The target is a VbhA family antitoxin from Janthinobacterium, possibly a single domain of it: MPDIQPPATTDIVSLDAARQRRHYIDLANAHPAWLEIKASWALEGIELVDDNAVDAGRMIAGDITYAQLINELRIKHSRQTLSDSVAL

The starting design is an 89-residue minibinder: RSERARLFLQEAQLFANLAQEFIDYIEPADSSFRGDSDYRRVIRAFREYQRNVSALAKANGPNAERLAAKVRKQQPKVRKLFRRLFARA

The site is largely helical. Binder helix 1 lies along a hydrophobic surface that includes the target's Trp41, Ala56, Met59, Tyr66 and Ile70, while binder helix 4 meets the target's Ser40, Trp41, Glu44 and Ile46. All structures and outcomes here come from computational prediction, and none is measured in a lab.

What happens when L14F and A16R in helix 1 are combined with R83F in helix 4?

Result: Predicted affinity decreases sharply, and the variant cannot be placed reliably. Binder Leu14 originally sits among the target's Trp34, Ala56 and Met59, Ala16 touches target Tyr66, and Arg83 pairs with target Glu44. Crowding or the loss of that salt bridge could be responsible.

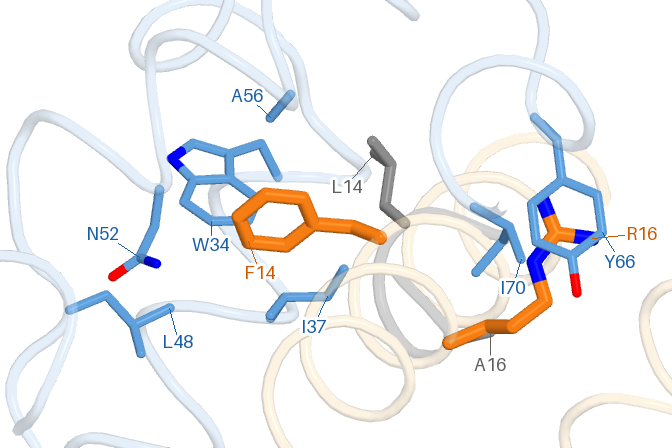
L14F and A16R, overlaid on the earlier pose near target Trp34, Ala56 and Tyr66, with old side chains gray, new ones orange and target residues blue. Throughout, dashed lines are the polar contacts of just the one model drawn; some don't hold up in repeat predictions, and the text doesn't count them.

What does E21D, a shorter acid in helix 1, do?

Result: There is a large decrease in predicted affinity, with no dependable binding arrangement. Binder Glu21 hydrogen-bonds to target Asn52 and rests against target Leu73. Aspartate may not reach them, and it also favors helices less.

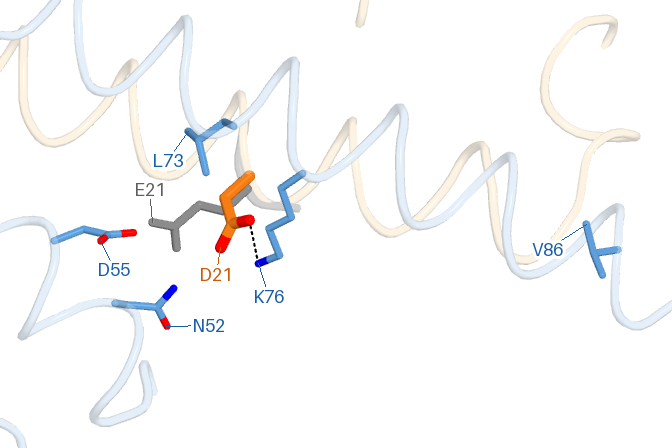
E21D beside target Asn52, Asp55 and Leu73.

How does removing a helix 1 side chain with D24G play out?

Result: Predicted affinity increases, making this the running best. Binder Asp24 only grazes the target's Leu73, Arg74 and Lys76, and glycine just brushes target His77. Elsewhere, binder Arg79 gains a hydrogen bond to target Ser40, but the local contacts offer no clear explanation.

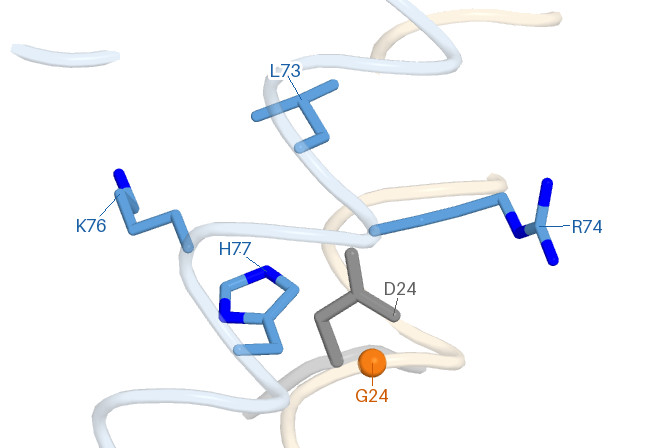
D24G near target Leu73, Arg74, Lys76 and His77.

What about L18F and F22I in helix 1, together with the charge reversal R83E?

Result: Predicted affinity decreases steeply, leaving no trustworthy pose. Binder Leu18 and Phe22 both lie against target Trp41 in the running best, so reshaping them may spoil that fit. The new Glu83 could also repel target Glu44.

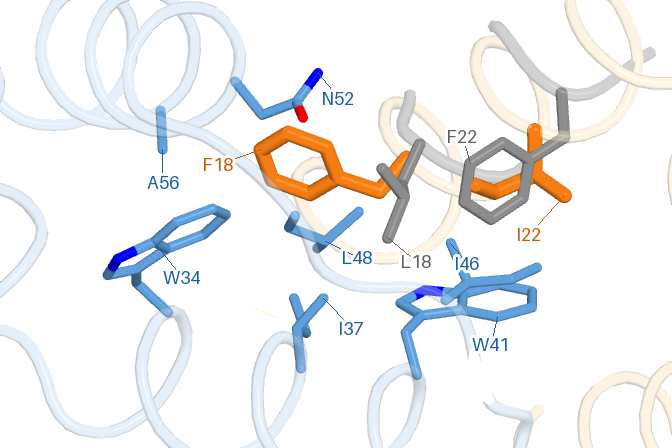
L18F and F22I around target Trp41, Leu48 and Asn52.

How does helix 1 respond to Q10E and N17V?

Result: The pair increases predicted affinity and is carried forward. Binder Glu10 keeps glutamine's hydrogen bond to target His31 and adds packing there. Val17, like the asparagine before it, meets the target's Tyr66 and Leu69, which plausibly prefer a nonpolar neighbor. Binder Gln50 also gains a hydrogen bond to target Arg74. Neither substitution can be credited alone.

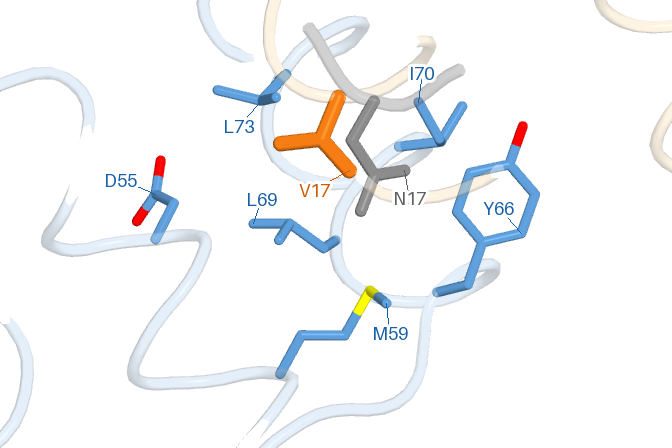
N17V among target Tyr66, Leu69 and Ile70.

What follows from F82M in helix 4?

Result: Predicted affinity decreases. Methionine still touches target Trp41, but a flexible chain may match the flat indole less well than a phenyl ring does.

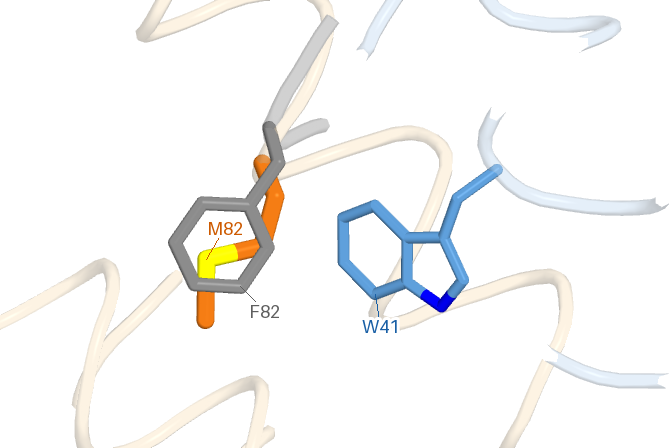
F82M next to target Trp41.

Where do Q20I, R79E and F82Y take the design?

Result: Predicted affinity decreases greatly, and the binder docks differently. Binder residue 20 moves from the target's Ile70 and Leu73 to its Trp34 and Ala56. Residue 79 leaves the target's Ser40, Trp41 and Glu44 for its Tyr66 and Arg74, while Tyr82 has no lasting partner. Repulsion between binder Glu79 and target Glu44 may contribute.

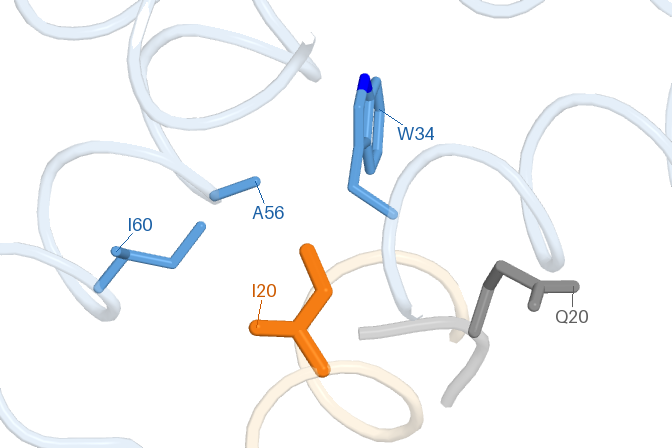
Q20I with target Trp34, Ala56 and Ile60, the old binder overlaid on the new pose.

What is the effect of the aromatic substitutions R34Y in helix 2 and Q50F in helix 3?

Result: Predicted affinity is essentially unchanged, and neither is kept. Binder position 34 lies at or beyond the interface's edge. Phe50 gives up the hydrogen bond to target Arg74 and leans on the target's Tyr66 and Ile70, perhaps an even trade.

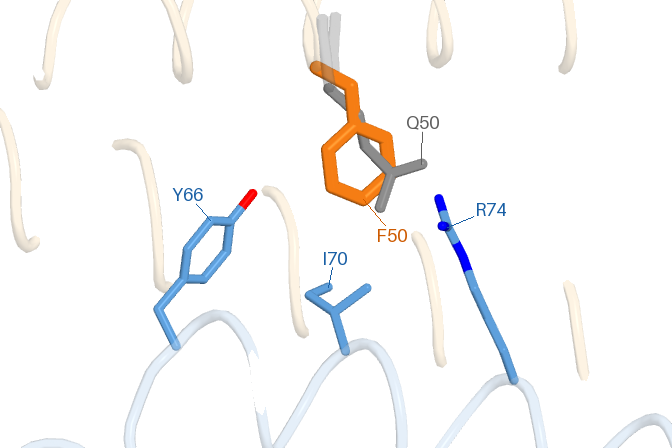
Q50F near target Tyr66, Ile70 and Arg74.

How does resizing nonpolar residues with L7A, V17I and F82L turn out?

Result: This variant decreases predicted affinity. Binder Ile17 extends to the target's Ile70 and Leu73, but Ala7 loses hold of its Pro32 and Ala33, and Leu82 scarcely reaches its Trp41. The losses seem to outweigh the gain.

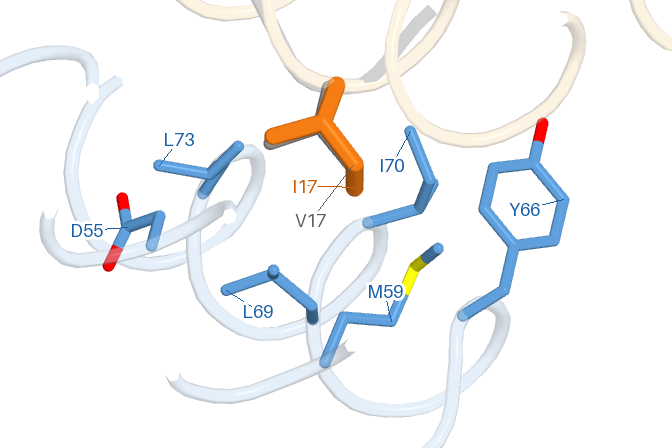
V17I among target Tyr66, Leu69, Ile70 and Leu73.

What if F82M comes with L14F and Q20E?

Result: Predicted affinity decreases. Binder Phe14 adds contact with the target's Ala33 and Trp34, and Glu20 gains a salt bridge to its Arg74 and a hydrogen bond to its His77. Met82 stays on target Trp41. Since F82M is unfavorable alone, the value of the other substitutions is unclear.

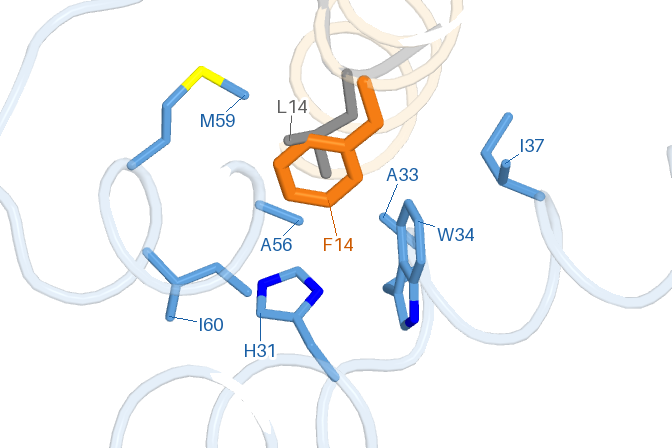
L14F among target Ala33, Trp34, Ala56 and Met59.

How do F15Y, V17Q and Q50R fare together?

Result: A sharp decrease in predicted affinity follows, with the docking uncertain. Binder Gln17 would return a polar group to the target's Tyr66 and Leu69, Arg50 would face a like charge in target Arg74, and Tyr15 would add a hydroxyl near target Trp41. Any of these could matter.

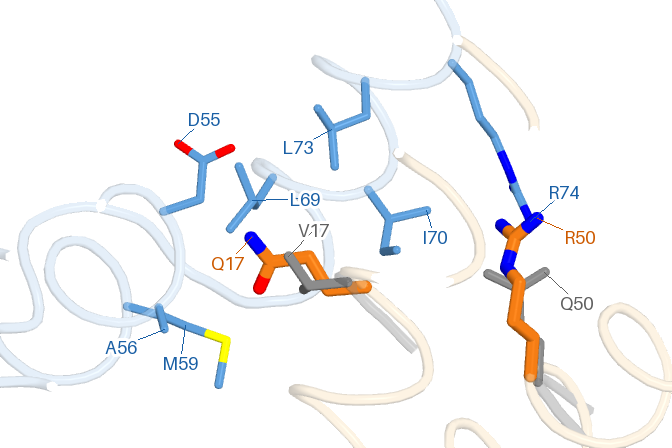
V17Q and Q50R, overlaid on the earlier pose near target Leu69, Ile70 and Arg74.

What comes of E11L, Q13V and G24Y, all in helix 1?

Result: Predicted affinity decreases heavily, and no reliable complex emerges. In the running best, binder Glu11 meets the target's Ala33, Glu36 and Ile37, Gln13 meets its Met59 and Tyr66, and Gly24 skims its His77. Altered packing or tyrosine's bulk might explain the drop.

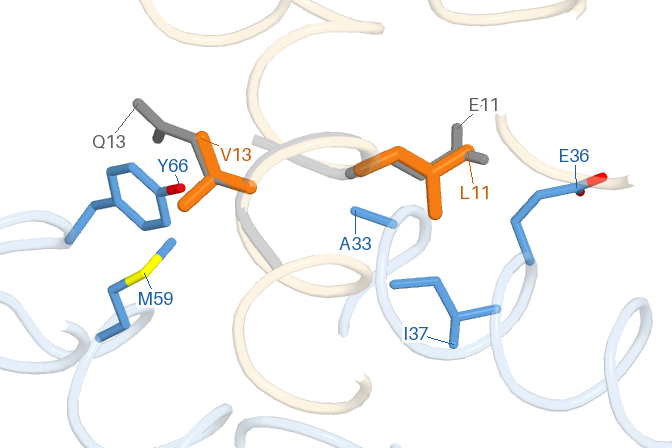
E11L and Q13V, overlaid on the earlier pose near target Glu36, Ile37 and Tyr66.

What does exchanging a helix 1 ring for an acid, F15E, do?

Result: Predicted affinity holds about level, so the running best keeps Phe15. Glutamate replaces the ring's packing against target Trp41 with a hydrogen bond to it, and also touches target Ile37, which apparently compensates.

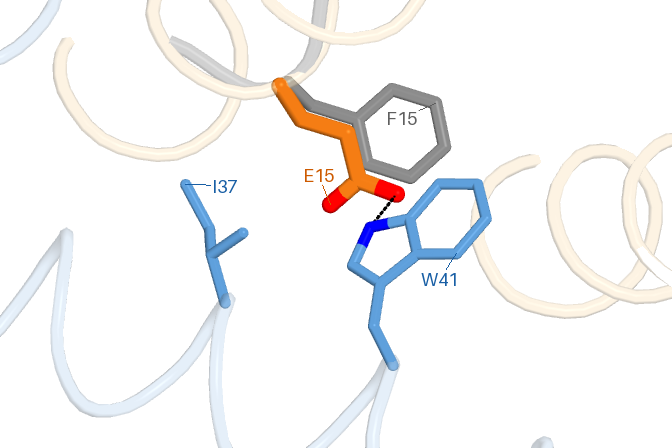
F15E beside target Ile37 and Trp41.

How does the combination E11R, F82I and R83K perform?

Result: It decreases predicted affinity. Binder Arg11 forms a new salt bridge with target Glu36, and Lys83 preserves the one with target Glu44. Ile82 still touches target Trp41, though losing the ring may be costly, as with F82M.

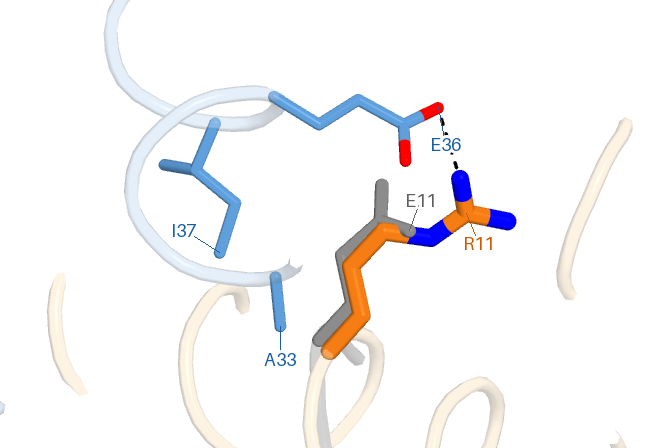
E11R near target Ala33, Glu36 and Ile37.

What happens with P28D in helix 1 plus K77D and R79I in helix 4?

Result: Predicted affinity increases, and this variant becomes the running best. Binder Asp28 hydrogen-bonds to target His77, where proline touched target Gln80. Binder position 77 stays out of steady contact. Ile79 loses arginine's hydrogen bond to target Ser40 but still nestles against the target's Ser40, Trp41 and Glu44. The individual contributions cannot be separated.

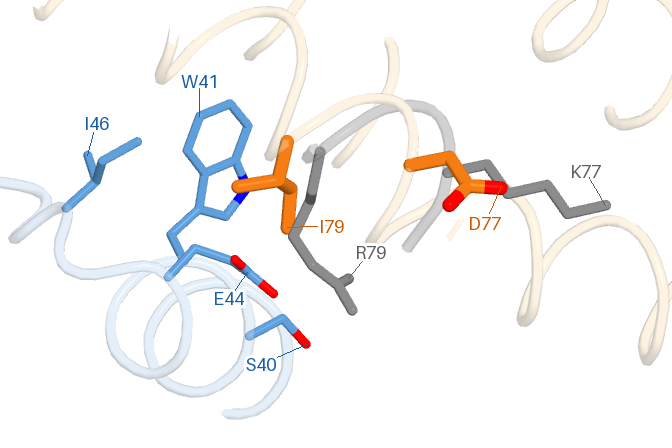
R79I and K77D with target Ser40, Trp41 and Glu44.

What does I79D, an acid at that helix 4 position, bring?

Result: Predicted affinity decreases sharply. Aspartate hardly reaches the target's Ser40 and Trp41 and loses contact with its Glu44. A short, negative side chain probably suits neither the indole nor the neighboring acid.

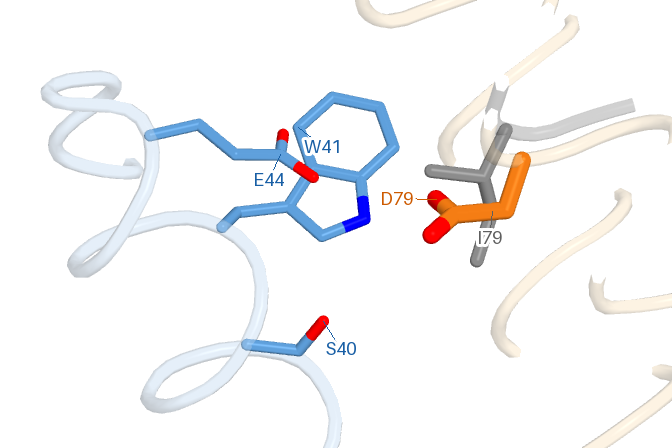
I79D with target Ser40, Trp41 and Glu44, the old binder overlaid on the new pose.

How does the smaller nonpolar side chain of F15V fare?

Result: The decrease in predicted affinity is large. Valine keeps contact with target Ile37 but loses target Trp41. Glutamate reaches Trp41 and is tolerated in the earlier variant, suggesting that engaging this residue matters more than being hydrophobic.

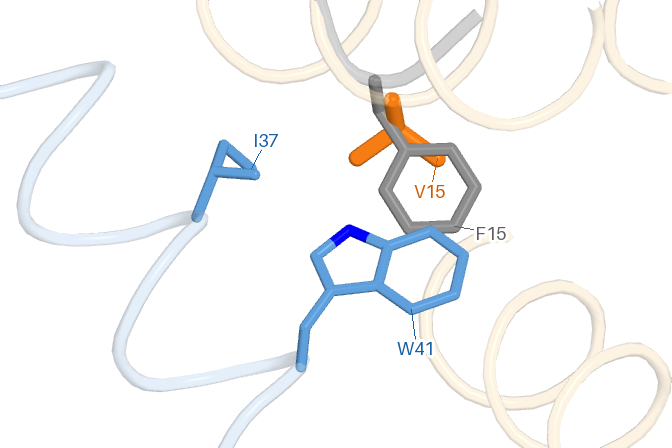
F15V beside target Ile37 and Trp41.

The overall best design carries Q10E, N17V, D24G, P28D, K77D and R79I, and its predicted affinity is far above that of the start: RSERARLFLEEAQLFAVLAQEFIGYIEDADSSFRGDSDYRRVIRAFREYQRNVSALAKANGPNAERLAAKVRKQQPDVIKLFRRLFARA

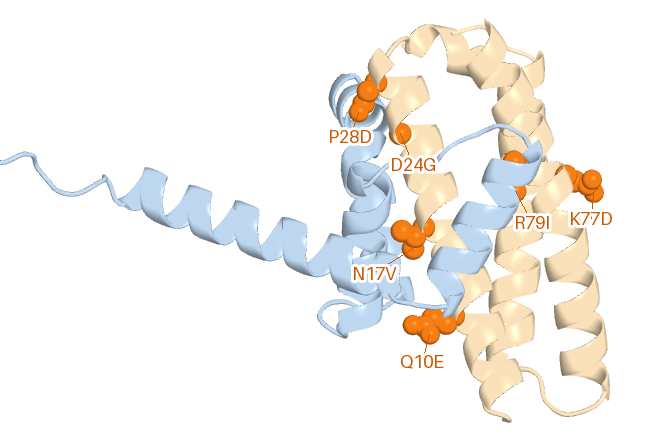
The final complex, with the target pale blue, the binder pale orange and side chains that differ from the start as orange spheres.

The predictions favor a binder that surrounds target Trp41, here with Phe15, Leu18, Phe22, Ile79 and Phe82. Binder positions 15 and 79 appear to need enough reach to engage that ring, and position 82 does best as phenylalanine. Along binder helix 1, Leu7, Leu14 and Val17 cover nonpolar target surface. Polar partners complete the modelled interface: binder Glu10 with target His31, Asp28 with target His77, Gln50 with target Arg74, and Lys80 and Arg83 with target Glu44. Glycine is favored over aspartate at binder position 24.

The predictions argue against shortening binder Glu21, placing valine at 15 or an acid at 79, and replacing Phe82. Variants with phenylalanine at binder position 14 or 18 also fare poorly, though only combined substitutions test this. A new salt bridge is no assurance of higher predicted affinity when the packing around target Trp41 changes with it.